A binder for the putative two-component system sensor protein with Hpt domain from Bradyrhizobium faces a mixed chemical problem. The helical site combines hydrophobic side chains with small hydroxyl groups and many charges, most of them acidic. Covering the nonpolar surface also takes water away from its polar neighbours, which then need new partners.

Target sequence: MTDLVQFDESVYQILVSELGEEDALEVLRTFLDDTSGKFSTLATKFEDRLELRREAHSIKSSSATFGFSVLSRLCRELEVGSATMEPAQMLEMVQKMQQSFEQAVVFAETNLLKSGATAA

Starting minibinder, 90 residues: MDRAVERLLFIFLALNNISFKEFERFLRENGFYPKESLSPVEDEDFVDGLEIEFESREEYRRFIDAIMEFVRGSRYGERFMRIFEKLKNQ

Co-folded model of the target and the binder:
């Protein structure tokens, strides 16, 4: 059972109402691309706890803005706990964050980006 | 502060790994004095919003100009600056 994606549509629709659909989608694509790169870096720099905390902080904040609440919560847990977690716990946490992000990408491509990109 | 401007700003800060405290320092250096607005679900480095009261529409436009200058040259800066400029002219 995967609860690794919970999308808060009301949060996302506020962003759409404020920026317009085209600009909201452009910013969403930027988030997805940027965050994918961050996870690639996390996988190769796992021993740098300060960098890990900074990346978790970044992803927590950006994912919350688009309504990806599960991803944001997982990132907050790592950010808060990174100084005291055992290495095995950190690895498990990063893997959960990555799984949640991958599900968020599938959700966004299926439900948000496809409607805009396909219509163009 | 316009909610659209605030939300776009927080996305920009997050994507560029800029803490609110770093951005708040920039604002104070430019004469803007935000209040931290921490939600119950955010720690002190992250806020749900930026609370600034502007004395005039002119001060608000100067604030957006300062944001655009802060964004200039940063990662994704041209994209975000274009959207901020659009919002400024609304």
């Amino acid at each position: 059972m995967t609860d690794l994606v919970q999308f808060d549509e009301s949060v996302y629709q506020i962003l759409v109402s404020e920026l317009g659909e085209e600009d909201a989608l452009e910013v969403l694509r930027t988030f997805l691309d940027d965050t994918s790169g961050k996870f690639s870096t996390l996988a190769t720099k796992f021993e740098d706890r300060l960098e890990l905390r900074r990346e978790a902080h970044s992803i927590k904040s950006s994912s919350a803005t688009f309504g990806f609440s599960v991803l944001s919560r997982l990132c907050r847990e790592l950010e808060v706990g990174s100084a005291t977690m055992e290495p095995a716990q950190m690895l498990e946490m990063v893997q959960k964050m990555q799984q949640s992000f991958e599900q968020a990408v599938v959700f966004a491509e299926t439900n948000l980006l496809k409607s805009g990109a396909t219509a163009a | 502060m316009d909610r659209a401007v605030e939300r776009l700003l927080f996305i920009f800060l997050a994507l560029n790994n800029i803490s609110f405290k770093e951005f708040e320092r920039f604002l104070r250096e430019n004469g803007f004095y935000p209040k931290e607005s921490l939600s119950p679900v955010e720690d002190e480095d992250f806020v749900d919003g930026l609370e600034i009261e502007f004395e005039s529409r002119e001060e608000y436009r100067r604030f957006i100009d300062a944001i655009m200058e802060f964004v200039r040259g940063s990662r994704y800066g041209e994209r975000f600056m274009r959207i901020f400029e659009k919002l400024k002219n609304q």

All structures and effects on binding were computed from a model's assessment of the interface, and none was measured.

In the starting model, the binder's first helix lay across the site, while the loop carrying its Arg75 and Tyr76 and its fifth helix followed the target's acidic stretch from Asp23 to Asp34. A script chose the substitutions, always making them in the binder and on the best design so far.

## Design 1

The substitutions p.Ala4Glu + p.Ile11Tyr + p.Ala14Leu enlarged three side chains of the first helix. Ala4 had rested on target Glu18, Ile11 on target Val27, Thr65 and Phe66, and Ala14 on target Ser62, with a backbone hydrogen bond to target Ser58. In terms of predicted binding, this was a large step backward from the start. The model could not place the binder reliably, leaving no contacts to inspect. Crowding of a closely fitted helix was a plausible cause.

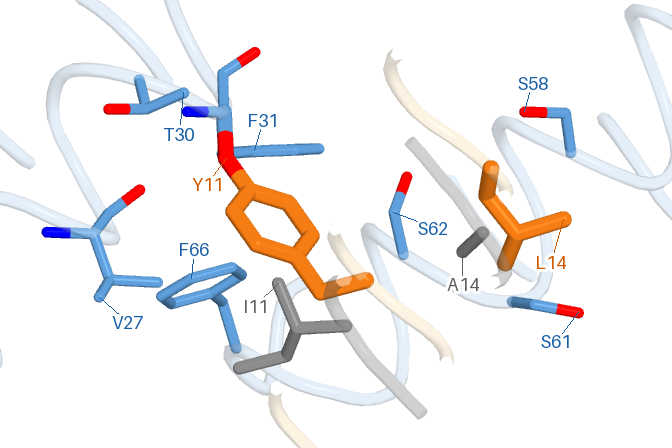
The p.Ile11Tyr + p.Ala14Leu substitutions near target Val27, Ser62 and Phe66, with old side chains gray, new ones orange and target residues blue. These views use one predicted model apiece and draw its polar contacts as dashes; the text counts only contacts that most of the models share.

## Design 2

In p.Arg3Ser + p.Leu15Lys + p.Phe46Ile, the binder gave up Arg3, salt-bridged to target Glu18, and Phe46, which lay against target His57 and Ser61. Its Leu15 had touched target Thr30, Phe31 and Asp34. The prediction flagged a possible large loss of affinity. No trustworthy pose emerged, though placing a lysine charge beside target Phe31 may have been costly.

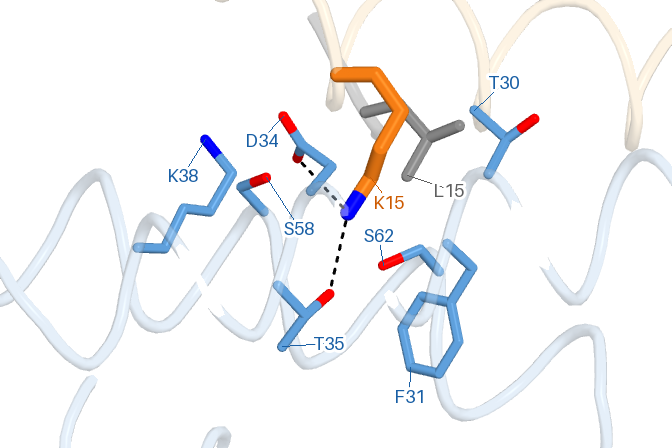
The p.Leu15Lys substitution with target Thr30, Phe31, Asp34 and Lys38.

## Design 3

The set p.Ala4His + p.Leu15Glu + p.Phe46Asn revisited the binder residues that touched target Glu18, Phe31 and His57, respectively. The modelled mutant looked like a large step backward. His4 still met target Glu18, and Glu15 hydrogen-bonded to the backbone of target Phe31, but Asn46 only grazed the surface. Binder Tyr76 also lost its hydrogen bond to target Asp34. A partly buried carboxylate probably suited this already acidic region poorly.

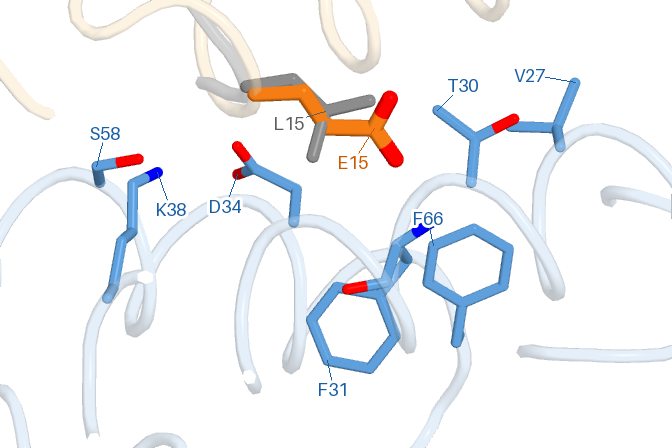
The p.Leu15Glu substitution with target Thr30, Phe31 and Asp34.

## Design 4

Next came p.Leu15Gln + p.Arg61Glu + p.Tyr76His. Binder Leu15 and Tyr76 had shared target Thr30 and Asp34, whereas Arg61 had no lasting partner. For predicted binding, this was neither a gain nor a loss, and the starting design was retained. Gln15 hydrogen-bonded to target Thr30 and the Phe31 backbone, and His76 to target Asp33, perhaps offsetting bonds lost elsewhere. Position 15 apparently tolerated a polar group that carried no charge.

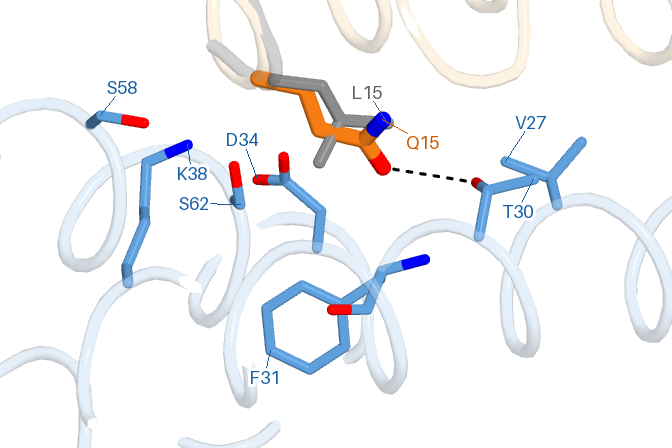
The p.Leu15Gln substitution with target Thr30, Phe31 and Lys38.

## Design 5

The substitutions p.Asp43Gln + p.Arg75His + p.Arg79Tyr removed three charges. Arg75 had paired with target Asp34 and Arg79 with target Glu26, while Asp43 had made no consistent contact. The computation flagged a possible affinity loss. His75 found no steady partner, Tyr79 only brushed target Glu26, and Gln43 scarcely reached target Arg76. Losing both salt bridges to the acidic stretch was a likely cause.

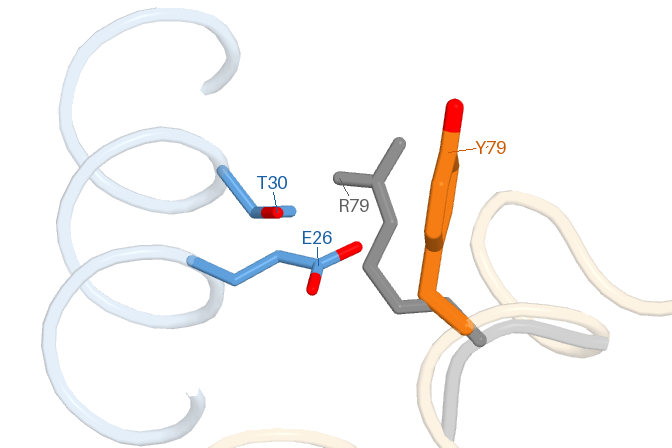
The p.Arg79Tyr substitution with target Glu26 and Thr30.

## Design 6

The set p.Ala4Gly + p.Leu15Phe + p.Gly49Ile altered the alanine against target Glu18, the leucine against target Thr30, Phe31 and Asp34, and a noncontacting glycine. In the model, the mutant looked like an improvement, and all three substitutions were carried forward. Phe15 kept the leucine's contacts and added target Ser62, while Gly4 skimmed target Glu18 and Leu19. Binder Tyr76 gained a hydrogen bond to target Asp33. The larger nonpolar ring probably filled the space more fully, although its contribution was not isolated.

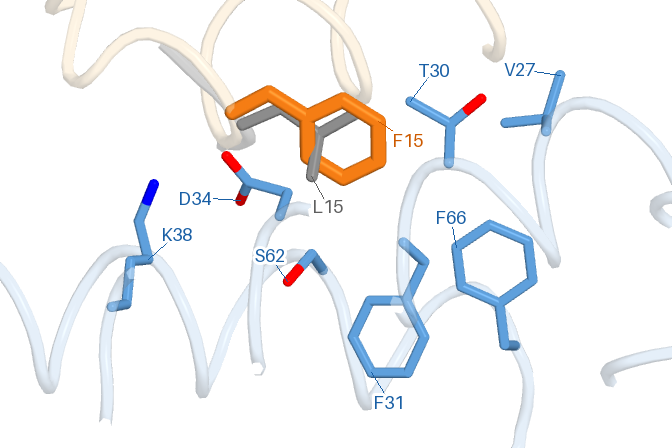
The p.Leu15Phe substitution with target Thr30, Phe31, Asp34 and Ser62.

## Design 7

In the fifth helix, p.Arg79Glu + p.Arg82Gly + p.Lys86Arg replaced residues salt-bridged to target Glu26, Asp23 or both. Predicted binding was level with the best design so far, which was kept. Glu79 sat near the like charge of target Glu26 and Gly82 lost contact, but Arg86 bridged both acids. That arginine may have compensated for its neighbours.

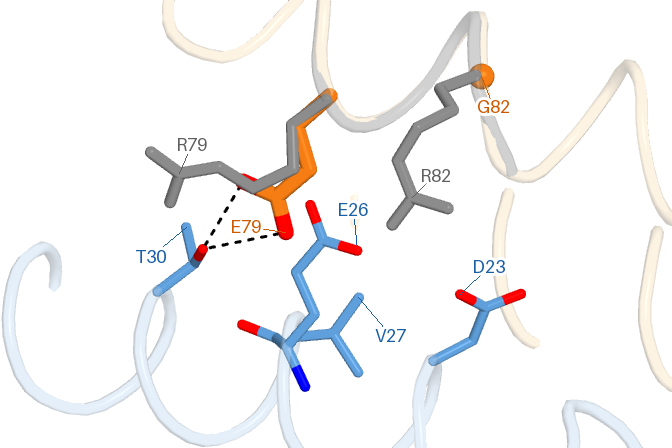
The p.Arg79Glu + p.Arg82Gly substitutions with target Asp23, Glu26 and Thr30.

## Design 8

The combination p.Asp2Asn + p.Met68Ile + p.Arg79Leu changed two residues without stable contacts, along with the arginine bonded to target Glu26 and Thr30. The prediction flagged a possible affinity gain, and this became the best design so far. Asn2 settled against target Glu18, Leu79 lay against target Glu26, and binder Ile11 regained contact with target Phe66. Removing a negative charge near target Glu18 may have helped, and the salt bridge from position 79 appeared dispensable.

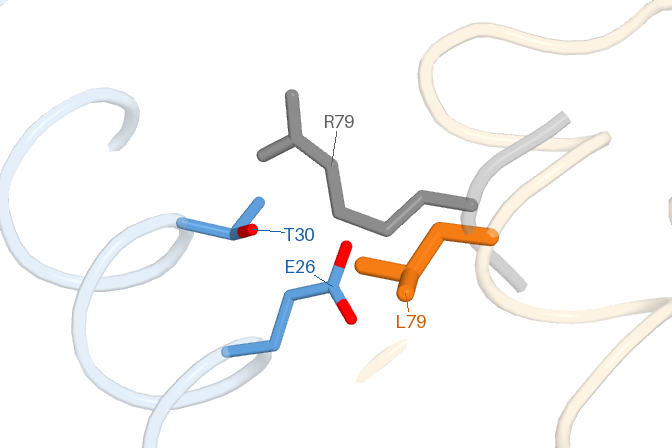
The p.Arg79Leu substitution with target Glu26 and Thr30.

## Design 9

Before p.Arg3Glu + p.Ile49Lys + p.Arg75Lys, the backbone of Arg3 had hydrogen-bonded to target Glu18, Ile49 had been free of the target, and Arg75 had paired with target Asp34. The modelled mutant looked like a wash and was set aside. Glu3 brought a like charge near target Glu18, while Lys75 preserved the salt bridge. Either basic side chain seemed adequate at position 75.

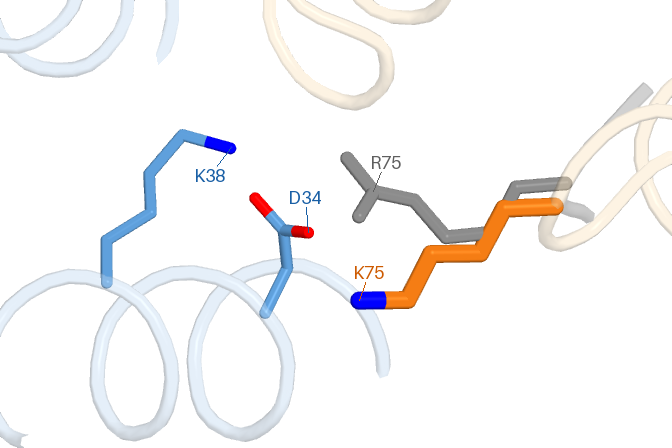
The p.Arg75Lys substitution with target Asp34 and Lys38.

## Design 10

The set p.Arg3Glu + p.Glu36Gln + p.Ser74Arg repeated the charge reversal beside target Glu18 and changed two noncontacting loop residues. In terms of computed binding, it neither gained nor lost, and it was not kept. Glu3 again approached the target's acid, and binder Asn17 gained a hydrogen bond to target Glu55. Water may have screened the repulsion so near the end of the chain.

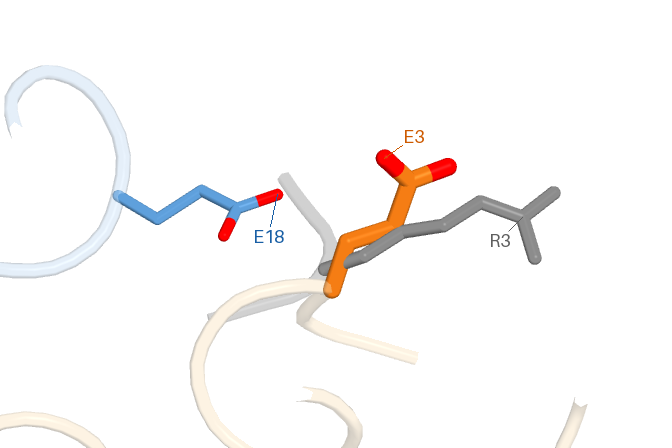
The p.Arg3Glu substitution with target Glu18.

## Design 11

The substitutions p.Leu8Met + p.Phe15Tyr + p.Tyr76Leu all lay at the interface. Leu8 had touched target Leu19, Phe15 had occupied the patch around target Phe31, and Tyr76 had covered target Thr30 and Asp34 while bonding to target Asp33. The model flagged a possible large drop in affinity. The binder shifted, with Met8 now against target Leu15. Binder Tyr15 bonded to the backbone of target Phe31 but lost target Val27 and Ser62, and Leu76 retained only target Thr30. Both the added hydroxyl and the missing ring could have disturbed the fit.

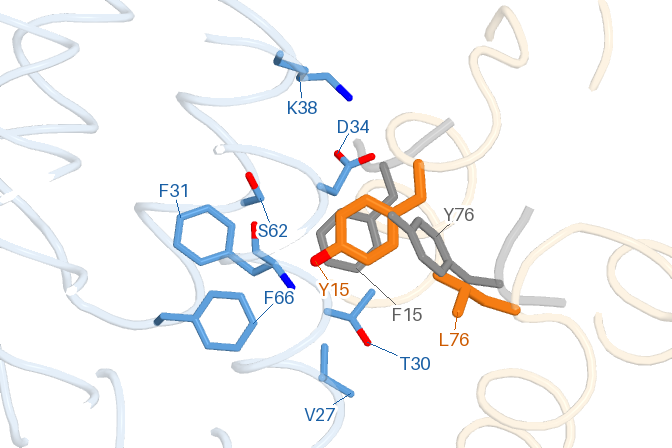
The p.Phe15Tyr + p.Tyr76Leu substitutions with target Val27, Thr30, Phe31 and Asp34.

## Design 12

With p.Phe10Leu + p.Ser39Ala + p.Leu79Arg, arginine returned where leucine had rested on target Glu26; the other two positions had lacked regular contacts. The predicted result looked like a draw, so Leu79 stayed. Arg79 recovered its salt bridge to target Glu26 and hydrogen bond to target Thr30. The cost of dehydrating these groups may have cancelled their benefit, and the result cautioned against crediting leucine alone for design 8.

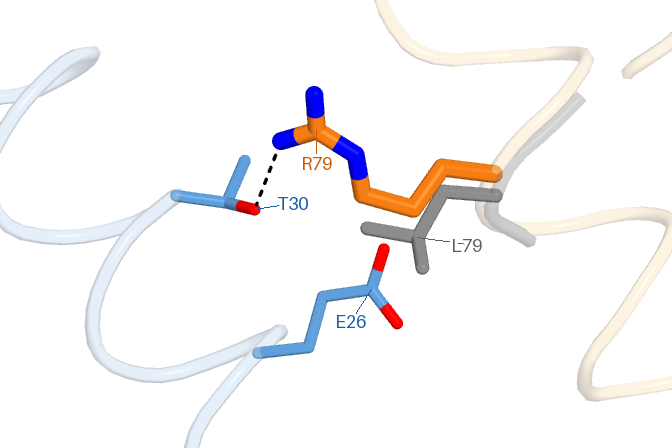
The p.Leu79Arg substitution with target Glu26 and Thr30.

## Design 13

The next set was p.Leu8Tyr + p.Asn17Leu + p.Lys86Met. Leu8 had touched target Leu19, Asn17 had met target Arg54 and hydrogen-bonded to target Ser58, and Lys86 had bonded to target Asp23 and the Leu19 backbone. For predicted binding, this was a step backward. In a displaced pose, Tyr8 bonded to target Glu18, Leu17 lay against target Lys38, and Met86 against target Leu19. The nonpolar replacements could not reproduce bonds that had probably helped align the binder.

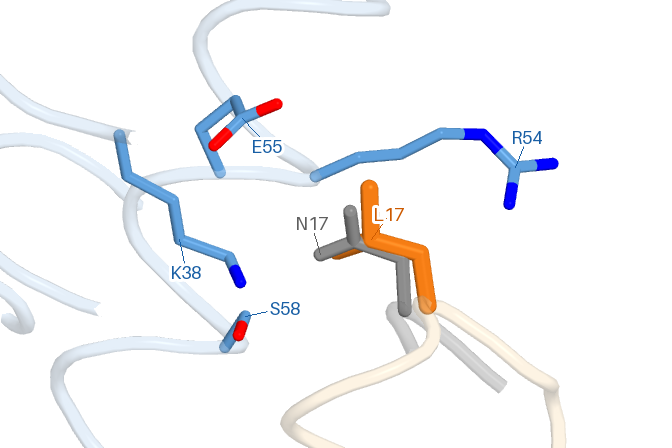
The p.Asn17Leu substitution with target Lys38, Arg54 and Ser58.

## Design 14

Near the amino terminus, p.Asn2Ser + p.Gly4Asn + p.Leu8Val changed Asn2, against target Glu18, Leu8, against target Leu19, and Gly4, which grazed both. The computation flagged a possible severe affinity loss. Ser2 lost contact, Asn4 pressed on target Glu18, and Val8 still met target Leu19. Farther along, binder Ala14 lost its backbone bond to target Ser58. Extra bulk at position 4, or valine's modest helix propensity, may have unsettled the helix.

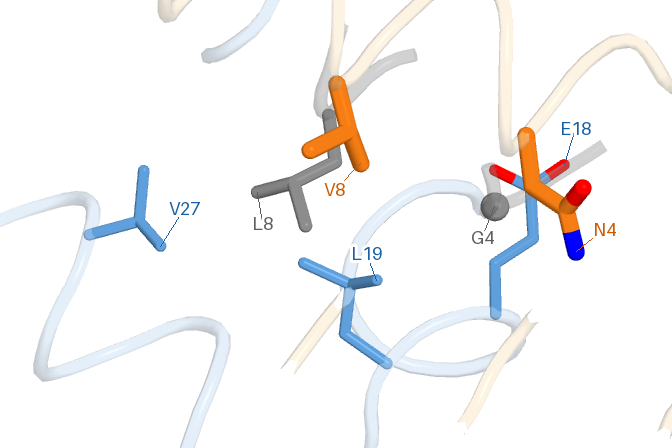
The p.Gly4Asn + p.Leu8Val substitutions with target Glu18, Leu19 and Val27.

## Design 15

The set p.Asp43Gly + p.Leu79Ile + p.Leu87Ile replaced an aspartate lacking a steady target partner and the leucines touching target Glu26 and Leu19. The modelled mutant looked like a setback. Gly43 skimmed target His57 and Glu79, and binder Ile79 held its contact. Target Leu19, however, lost its packing with binder positions 8 and 87 and its backbone bond to binder Lys86. Branching close to the backbone may have altered how the fifth helix sat.

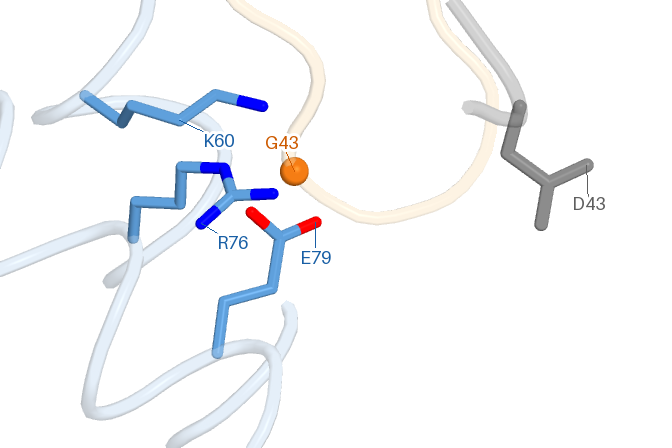
The p.Asp43Gly substitution with target Lys60, Arg76 and Glu79, the old binder laid onto the new pose.

## Design 16

The substitutions p.Ala14Thr + p.Phe15Tyr + p.Tyr76Lys affected the alanine over target Ser58 and Ser62 and both aromatic residues adjoining target Thr30 and Asp34. In terms of predicted binding, this fell far below the best design so far. Thr14 touched target Ser61 instead of Ser62, Tyr15 bonded to the backbone of target Val27 and Phe31, and Lys76 kept only target Thr30. As in design 11, new hydrogen bonding apparently failed to repay lost packing, but the effects of positions 15 and 76 remained entangled.

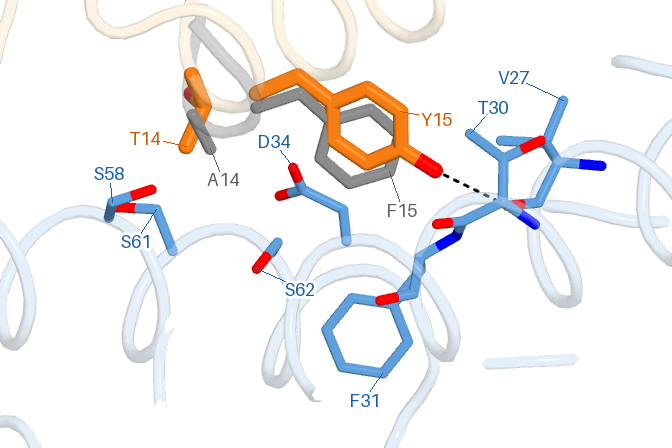
The p.Phe15Tyr + p.Ala14Thr substitutions with target Val27, Phe31, Ser58 and Ser61.

## Design 17

In p.Glu6Lys + p.Phe10Leu + p.Arg75Lys, only the arginine had held a steady partner, target Asp34. The prediction flagged a possible affinity gain, and the set was carried forward. Lys75 kept the salt bridge, Leu10 brushed target Ser61 and Thr65, and Lys6 made no lasting contact. Binder Asp43 gained a salt bridge to target Lys60 and a hydrogen bond to target Ser61. Because the other two substitutions had appeared in neutral designs, Lys6 may have helped through long-range attraction to the acidic target, but it was never tested alone.

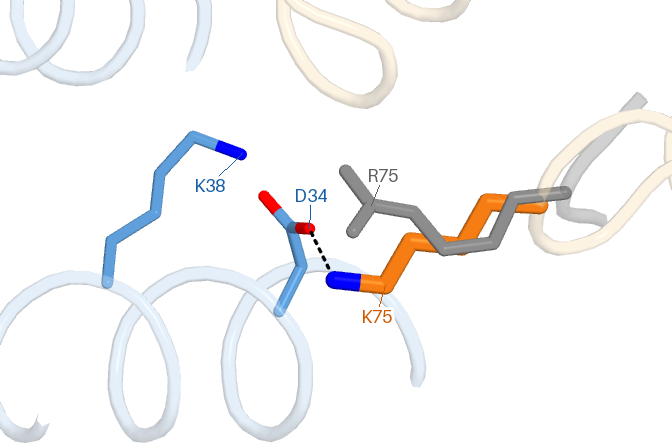
The p.Arg75Lys substitution with target Asp34 and Lys38.

## Design 18

The set p.Phe23Leu + p.Pro40Ser + p.Gly77Ala changed residues with no persistent target contact. In the model, the mutant looked like a wash and was not adopted. The new residues also stayed out of contact. Binder Arg3 gained a salt bridge to target Glu18 while binder Glu42 lost one to target Arg76, so the indirect effects may have balanced.

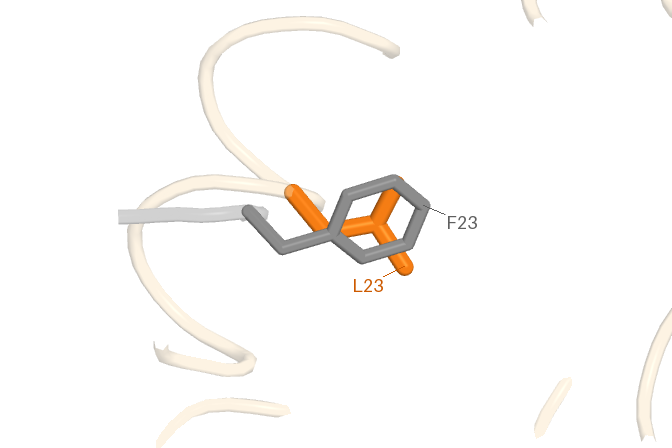
The p.Phe23Leu substitution, with no target residue close enough to be drawn.

## What the predictions favored

Design 17 was the best overall, with a confidently modelled interface and far better predicted binding than the start. It had accumulated p.Asp2Asn + p.Ala4Gly + p.Glu6Lys + p.Phe10Leu + p.Leu15Phe + p.Gly49Ile + p.Met68Ile + p.Arg75Lys + p.Arg79Leu.

Final sequence: MNRGVKRLLLIFLAFNNISFKEFERFLRENGFYPKESLSPVEDEDFVDILEIEFESREEYRRFIDAIIEFVRGSKYGELFMRIFEKLKNQ

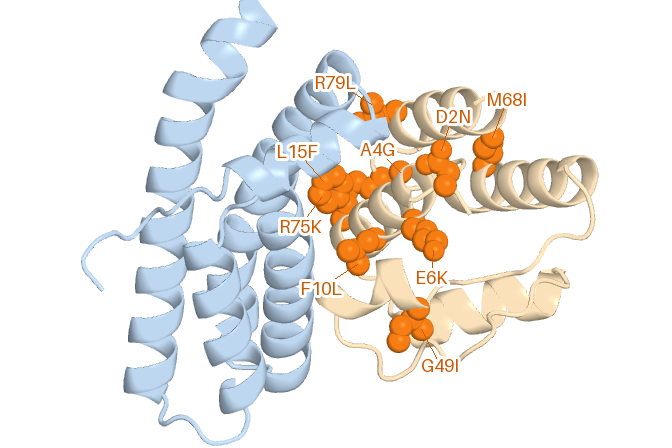
The final complex, with the target pale blue, the binder pale orange and side chains that differ from the start as orange spheres.

Since substitutions came in groups, each positional preference was an inference. The predictions favored a nonpolar centre on the binder's first helix: Ile11 against target Val27, Thr65 and Phe66, a small Ala14 over target Ser58 and Ser62, and Phe15 against target Phe31. Beside these, binder Tyr76 supplied both a ring and a hydrogen bond.

Around this centre, they favored complementary polar groups. Binder Arg7 paired with target Glu18, a basic residue at 75 with target Asp34, and binder Arg82 and Lys86 with target Asp23. Binder Asn17 bonded to target Ser58, while binder Glu42 and Asp43 met target Arg76 and Lys60. Binder position 79 accepted leucine or arginine about equally.

The predictions disfavored designs that enlarged binder positions 4, 11 or 14, put a charge at 15, or combined Tyr15 with loss of the ring at 76. Designs that replaced binder Leu8 or Asp43, or made positions 17 and 86 nonpolar together, also fared poorly.